# Side-chain replacements in a minibinder against an ArsR family transcriptional regulator

The surface covered by the binder comprised a largely hydrophobic pair of strands, the loop between them, and a neighbouring helical region bearing polar side chains and a tryptophan. It belonged to an ArsR family transcriptional regulator from Candidatus Woesearchaeota, of which the sequence below may be a single domain. All structures and outcomes here were computed, and remain plausible predictions untested by experiment.

Target sequence: MEGSNNKRTFDELREIILRDLTQSQKTINQISSETGINWKTVENHLTFLVGKGLAREIFSSKFVRIFEATEKGQAAANGGQQDNSQFEKTGEVKIG

Starting binder, 87 residues: QELSEEDIKLAIKLADDLLENENKDLPNAPEKGGYPYESDEKELMAVSHILAFYGMRILAGIASKSQIRLFKQWKKRRKELKKKLAQ

Predicted complex (target, then binder):
Amino acid sequence: MEGSNNKRTFDELREIILRDLTQSQKTINQISSETGINWKTVENHLTFLVGKGLAREIFSSKFVRIFEATEKGQAAANGGQQDNSQFEKTGEVKIG
Amino acid sequence: QELSEEDIKLAIKLADDLLENENKDLPNAPEKGGYPYESDEKELMAVSHILAFYGMRILAGIASKSQIRLFKQWKKRRKELKKKLAQ
Repeated sequence: MEGSNNKRTFDELREIILRDLTQSQKTINQISSETGINWKTVENHLTFLVGKGLAREIFSSKFVRIFEATEKGQAAANGGQQDNSQFEKTGEVKIG
Repeated sequence: QELSEEDIKLAIKLADDLLENENKDLPNAPEKGGYPYESDEKELMAVSHILAFYGMRILAGIASKSQIRLFKQWKKRRKELKKKLAQ
């Protein structure tokens, strides 16, 4: 479910969530509260980020799930050159 | 940032309490992962699970410095919630 009234795309939301997560290990509720993104939307994007190896779920219980950014996720959030990175092929990074 | 004996004692207590609660299904407990907290009581349960998780890592000697810091921060949040619920 997407509400793109403010021109926020899935990519923008994922970036916001990942950057927030690089600050510390966090629960879904913390990320939702800190970013203003709906809890369910945060959960869905975290599933994507985990699938891409940018985040990982480090604890899950009846009441809470805790996530952290991986080293790959930290690099992507901190070294994210969103402006012209599309101009170059990203395959060079995949070899390394 | 070293752990005090008091922090270690709290970690042990909360880990023990969590394990006992895991053996008993609590009424009205949300599903794993939970929805946004419906009440301060539900938030307190979530915070207690967070503290138990970090506490178990501390007791096992595998907690990072950031996890120890998080344990202390969540301990403060737990104290706030308990005070709020005591009203």

Binder helix 2 supplied most of the starting interface. Its M45, A46 and H49 gathered around target F63, while its I50, F53 and Y54 lay along the strands. From a binder loop, P36 and Y37 reached target W39 and N29, respectively. In helix 3, Q67 met target Q25, and W74 met target T27 and Q30.

Each trial made replacements in the working design, meaning the best binder so far, and was judged against it.

## 1. E22R+K32S

E22R+K32S came out ahead in the prediction and became the working design. Position 22, in helix 1, had no lasting target contact as either glutamate or arginine. In the loop, K32 had also lacked one, whereas serine grazed target F63. So small a difference did not explain the gain, and neither replacement could be credited alone.

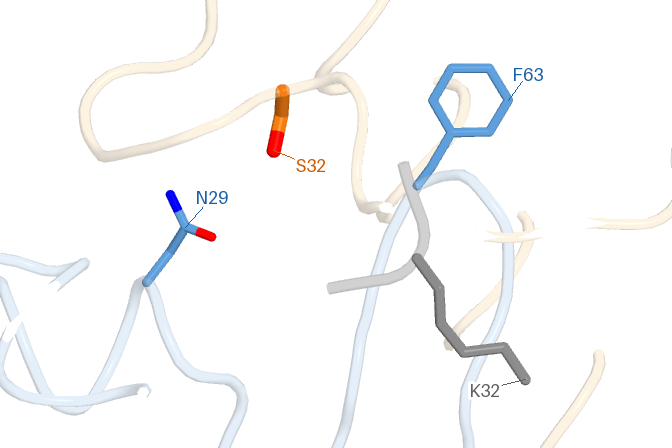
K32S near target N29 and F63, with the old binder laid onto the new pose, the old side chain in gray, the new in orange and target residues in blue. Only one of the repeated predictions is pictured each time, with dashes for its possible hydrogen bonds; a bond that most other predictions lack is treated as absent in the text.

## 2. P30Q+I50W

With P30Q+I50W, predicted binding was greatly reduced. Loop residue P30 had only brushed target K62, but I50 in helix 2 had nestled against target T27, V64 and I66. The variant could not be placed reliably on the target. Tryptophan may have been too bulky for the isoleucine's site, although losing the proline could also have loosened the loop.

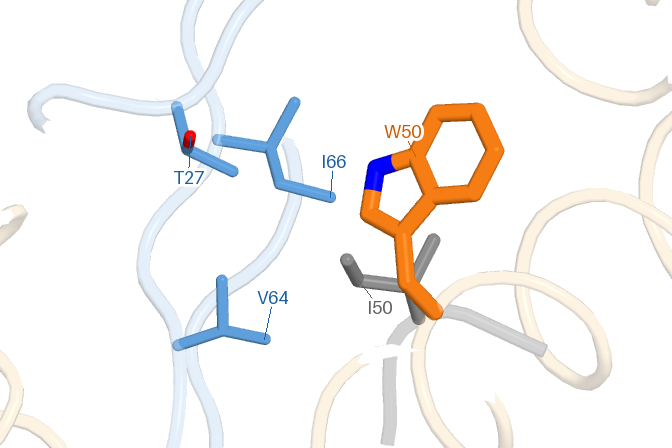
I50W with target T27, V64 and I66.

## 3. K42N

The single replacement K42N ranked higher and was carried forward. This helix 2 position made only glancing contact with target F63 before and after, so the contacts offered no clear explanation. Removing a positive charge near the target loop that carries K62 was one possible benefit.

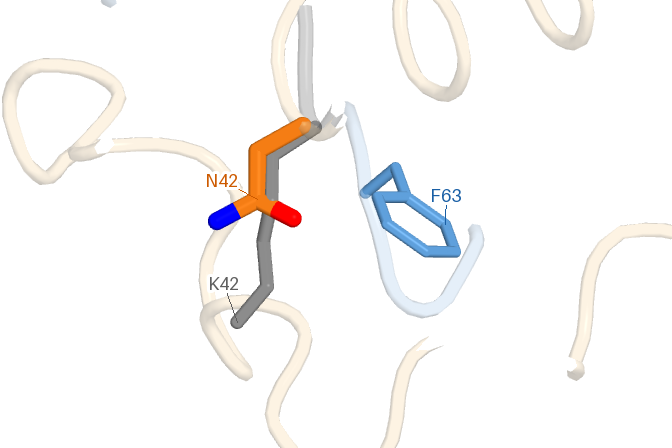
K42N beside target F63.

## 4. N42F+A46L

N42F+A46L fell far behind in the prediction. In helix 2, A46 had rested against target F63, with N42 at the margin of the same residue. No dependable binding arrangement emerged once both were enlarged. Hydrophobic side chains often suit an aromatic neighbour, but there may have been too little room for them here.

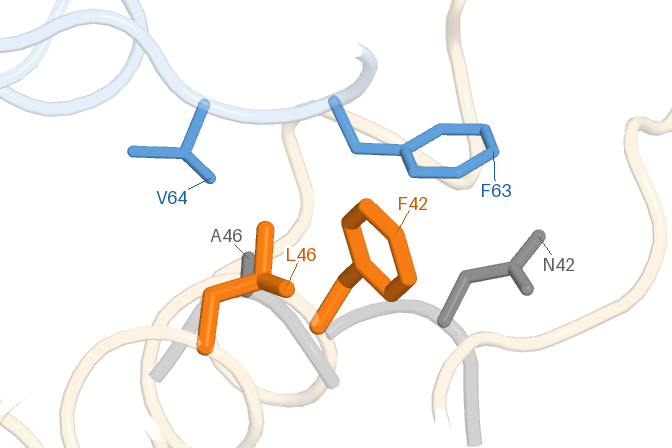
A46L and N42F with target F63 and V64.

## 5. Y35L+N42W

Y35L+N42W was predicted to diminish binding sharply. Loop residue Y35 had lain against target W39, and N42 had skimmed target F63; the variant's position on the target was uncertain. Loss of the aromatic pairing, crowding by tryptophan at position 42, or both could have been responsible.

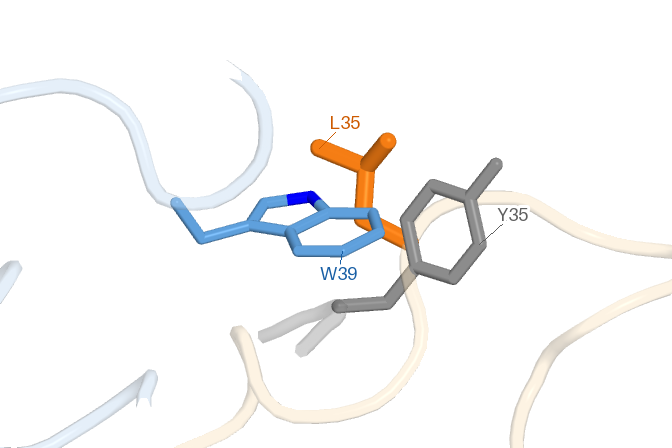
Y35L beside target W39.

## 6. A46Q+L70Q

The A46Q+L70Q variant ranked far lower. Q46 kept the alanine's contact with target F63 and added a hydrogen bond to target N29. In helix 3, Q70 formed a hydrogen bond to the backbone of target Q25, which leucine had scarcely reached. Elsewhere, however, binder H49 lost its packing with target F59, as did binder Y54 with target I66. The new polar bonds apparently came at the expense of the fit of helix 2 along the strands.

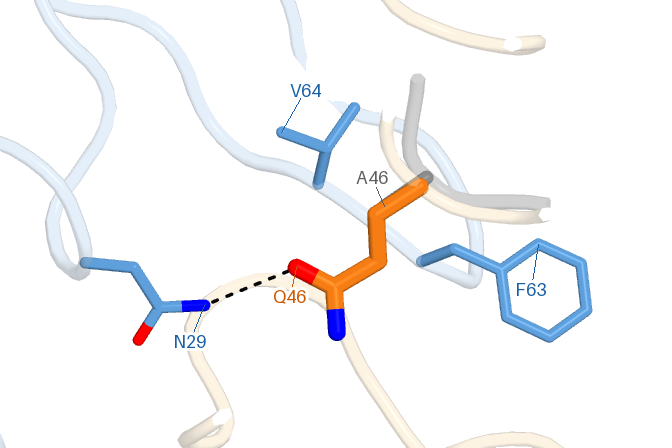
A46Q with target N29, F63 and V64.

## 7. E31Q+F53I

Predicted binding dropped steeply with E31Q+F53I. Loop residue E31 had made marginal contact with target K62, whereas F53 in helix 2 had spanned target I58, F59 and I66. The variant yielded no trustworthy complex. The shorter, branched isoleucine probably could not cover that hydrophobic patch as the ring had, though removal of the charge at position 31 was not tested separately.

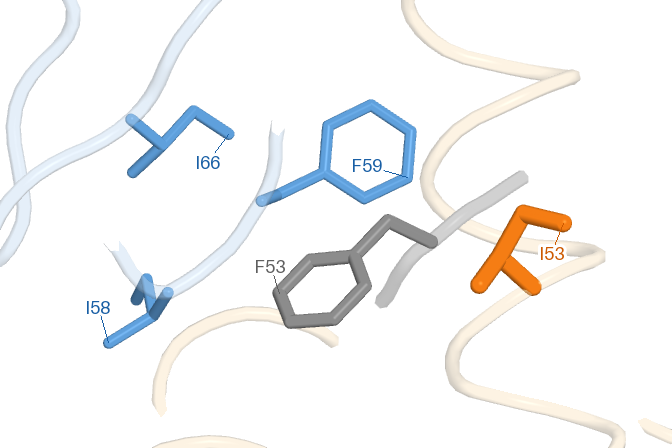
F53I with target I58, F59 and I66.

## 8. L26I+Y54H

L26I+Y54H came out far behind in the prediction. Loop position 26 stayed against target F63. In helix 2, Y54 had formed a hydrogen bond to target Q25 and leaned on target I66, but histidine retained only a faint contact with Q25. Packing was also lost between binder Y35 and target W39, and between binder I50 and target I66. Histidine seemed too short to fill both of the tyrosine's roles.

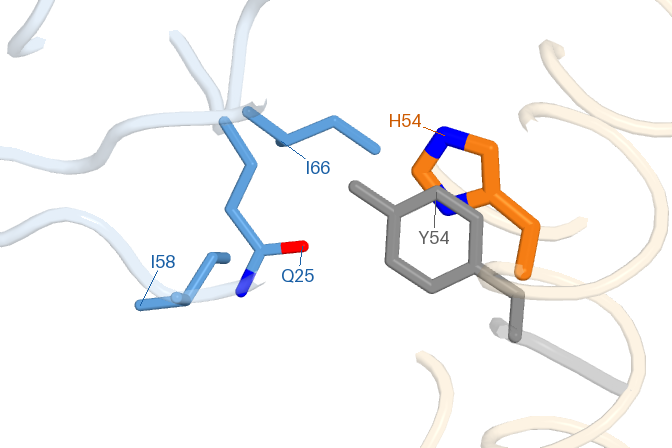
Y54H with target Q25, I58 and I66.

## 9. L26I+G33Q

L26I+G33Q left predicted binding essentially unchanged, and the working design was retained. Position 26 exchanged its packing against target F63 for a light touch on target K62. In the same loop, G33 had loosely bordered target I28, N29, K62, F63 and V64; glutamine bordered target K62 through R65 just as loosely. The tolerance of L26I here pointed to Y54H as the likelier cause of the loss in trial 8.

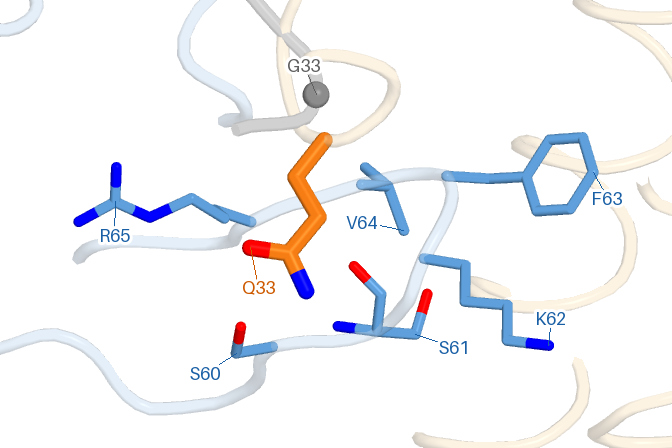
G33Q beside target residues S60 through R65.

## 10. Y54Q+R69M

Y54Q+R69M ranked much lower than the working design. R69, in helix 3, had made no persistent target contact, while Y54 had bridged target Q25 and I66. The variant's binding mode was unresolved. Glutamine can form hydrogen bonds but has no ring to lay against isoleucine, which plausibly mattered, although an indirect effect of R69M remained possible.

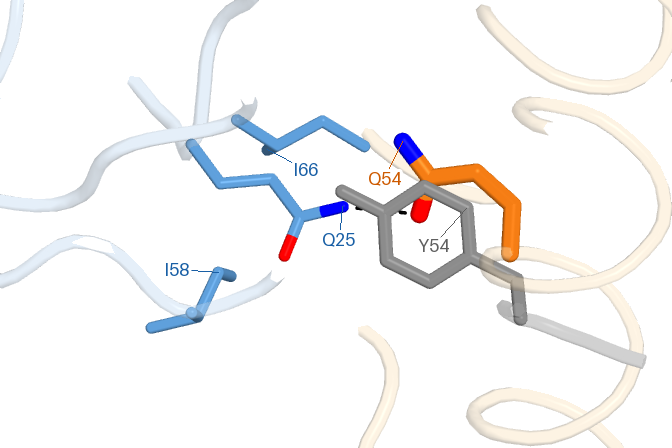
Y54Q with target Q25, I58 and I66.

## 11. S32Y+Y54E

For S32Y+Y54E, the prediction was a large reduction in binding. In the working design, S32 had lightly touched target W39, E43 and R65, and Y54 had engaged target Q25 and I66. New contacts could not be assigned with confidence. Glutamate would have put a charge beside hydrophobic I66, and tyrosine might have crowded the binder loop. The shared result with histidine, glutamine and glutamate suggested a need for tyrosine at position 54, though each had come with another replacement.

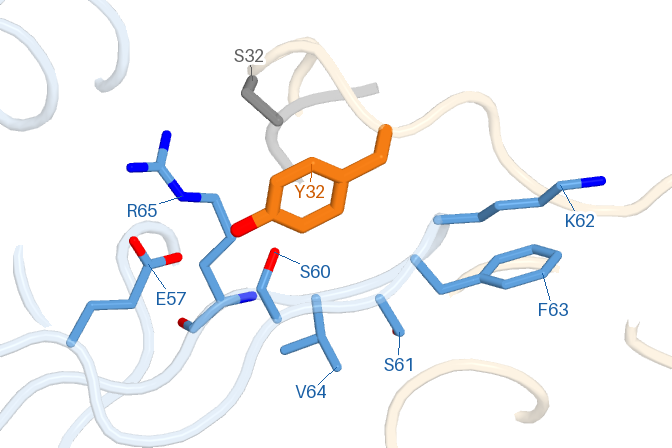
S32Y near target E57 and S60 through R65, with the variant laid onto the earlier design's pose.

## 12. G33P+I50F

G33P+I50F trailed far behind in the prediction. G33 had sat loosely near target N29 and the loop around target F63, and I50 had fitted against target T27, V64 and I66. No convincing placement was found for the variant. As in trial 2, an aromatic ring may have overfilled the site at position 50, but proline could equally have blocked a backbone shape available to glycine.

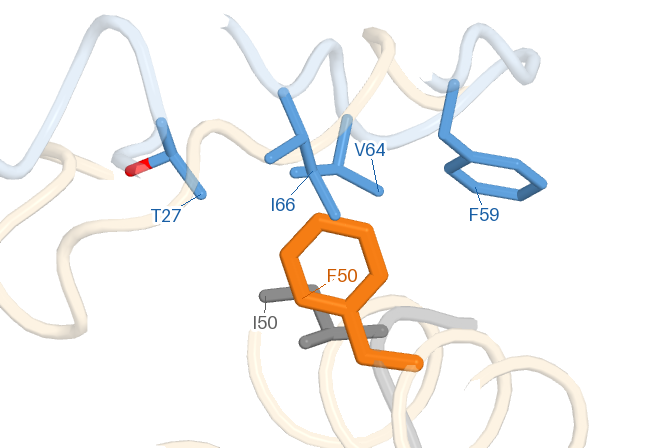
I50F with target T27, F59, V64 and I66, with the variant laid onto the earlier design's pose.

## 13. F53Y

On its own, F53Y was predicted to diminish binding greatly. Tyrosine preserved the phenylalanine's contacts with target I58 and F59 but lost that with target I66. The only chemical difference was a hydroxyl group, which was probably costly to bury or pushed the ring out of place. Together with trial 7, this suggested that the site favored a side chain both aromatic and nonpolar.

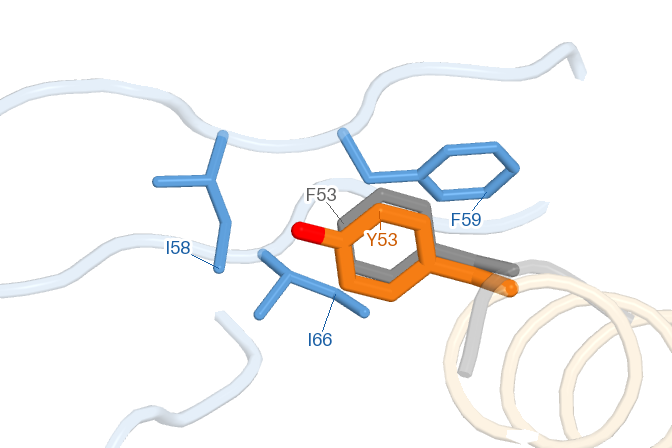
F53Y with target I58, F59 and I66.

## 14. A29N+Y37I

A29N+Y37I, both in the loop, ranked lower. A29 had sat against target F63, whereas asparagine merely grazed target K62. Position 37 kept its contact with target N29, but binder H49 no longer packed against target F59. A larger, polar residue at position 29 may have shifted the loop, although the two replacements were not separated.

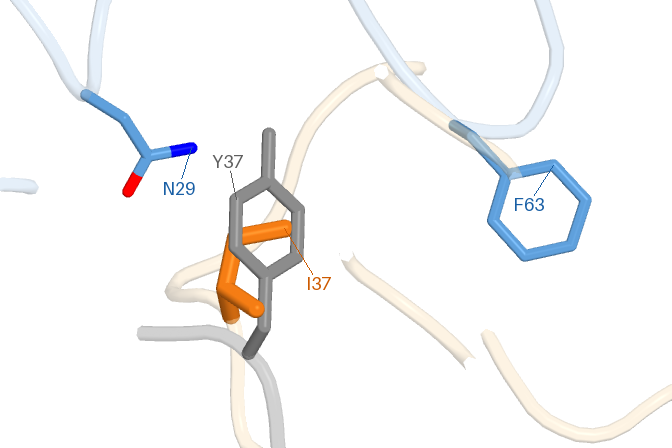
Y37I with target N29 and F63.

## 15. G34L+Q67E

Under G34L+Q67E, predicted binding was much reduced. Loop residue G34 had brushed target N29 and W39, and Q67 in helix 3 had lain against target Q25 and formed a hydrogen bond with it. The variant had no well-defined position on the target. Glutamate would have removed the amide's hydrogen-bond donor and added a charge, while leucine may have strained the loop.

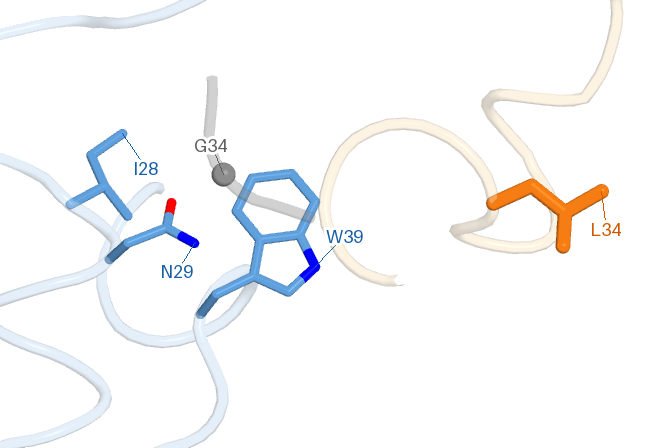
G34L near target I28, N29 and W39, with the variant laid onto the earlier design's pose.

## 16. Y35L+H49F

Y35L+H49F came out behind in the prediction. Leucine gave up the tyrosine's packing with target W39 and only skimmed target N29. In helix 2, F49 contacted target F59, S61 and F63 as histidine had, but could not supply the hydrogen bond to S61. Either loss could have accounted for the decline. Because Y35L was shared with trial 5, the steeper fall there hinted at a cost from N42W.

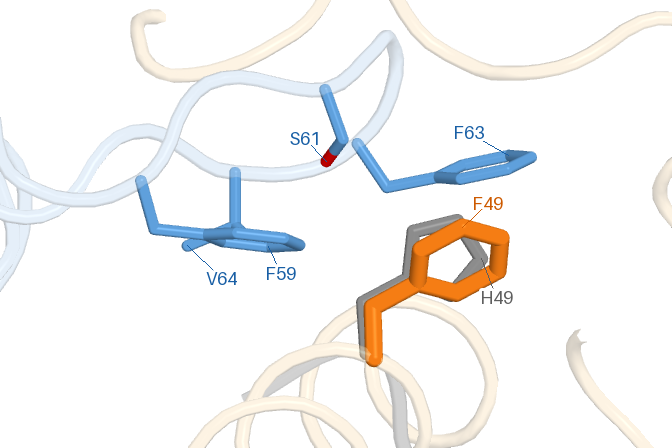
H49F with target F59, S61, F63 and V64.

## 17. G34M

G34M alone ranked below the working design. Glycine had made slight contact with target N29 and W39, whereas methionine settled against target W39 and R65. The added packing did not explain the decline. The loop may have depended on glycine's small size or backbone freedom, a reading also consistent with G34L in trial 15.

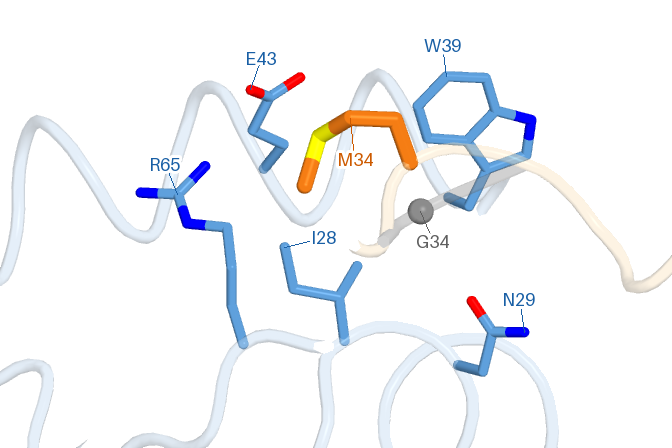
G34M with target I28, N29, W39, E43 and R65.

## 18. Y37F+W74Y

Y37F+W74Y was predicted to weaken binding severely. F37 remained against target N29. In helix 3, tyrosine traded the tryptophan's packing with target Q30 for a hydrogen bond to it, and binder L26 lost its packing with target F63. The broad indole surface may have been worth more than the new bond, though the missing hydroxyl at position 37 could also have contributed.

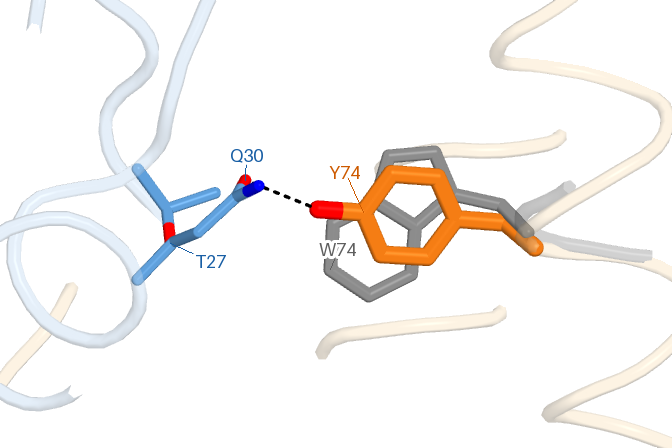
W74Y with target T27 and Q30.

## 19. L18F+E31D

With L18F+E31D, predicted binding was improved, and both replacements were kept. Position 18, in helix 1, lay against target F59 before and after, and phenylalanine may have offered a better, ring-to-ring fit. Shortening loop residue E31 to aspartate preserved its charge but removed its faint contact with target K62. The gain could be assigned only to the pair.

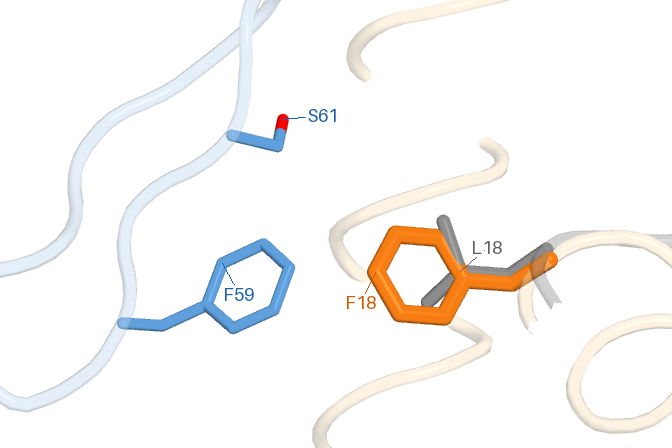
L18F with target F59 and S61.

## The resulting design

The best design overall carried L18F+E22R+E31D+K32S+K42N. It ranked far higher than the starting binder, and its interface was predicted with confidence.

Final sequence: QELSEEDIKLAIKLADDFLENRNKDLPNAPDSGGYPYESDENELMAVSHILAFYGMRILAGIASKSQIRLFKQWKKRRKELKKKLAQ

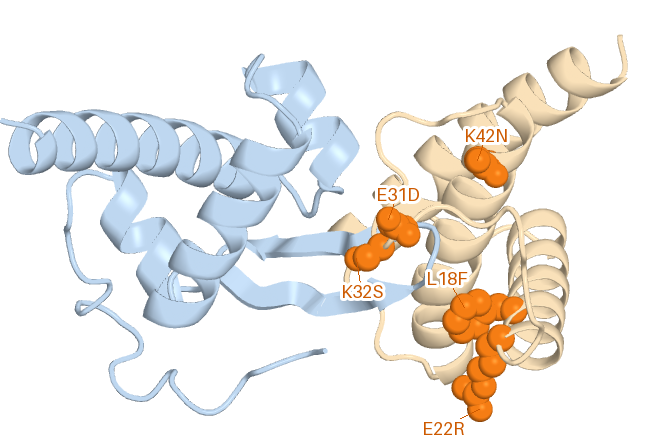
The whole final complex, with the target in pale blue, the binder in pale orange and side chains that differ from the start as orange spheres.

## What the predictions favored at this surface

The predictions favored a close hydrophobic fit along the target strands: a branched aliphatic side chain at binder position 50 against target V64 and I66, and a nonpolar ring at 53 against target I58 and F59. Phenylalanine at 18 also suited target F59. Around target F63, they favored compact residues at binder positions 29, 42 and 46, alongside P30, M45 and H49.

The preferred polar residues combined packing with a hydrogen bond, from binder H49 to target S61 and from binder Y54 and Q67 to target Q25. Aromatic side chains covered the target's helical region, with binder Y35 on target W39 and N29, binder Y37 on target N29, and binder W74 on target Q30.

Single replacements argued most directly against a hydroxyl on the ring at binder position 53 and a long side chain in place of G34. Paired replacements, with less certainty, argued against added bulk at 42, 46 or 50 and against giving up Y54, Q67 or W74. New hydrogen bonds were not favored when existing packing was lost with them.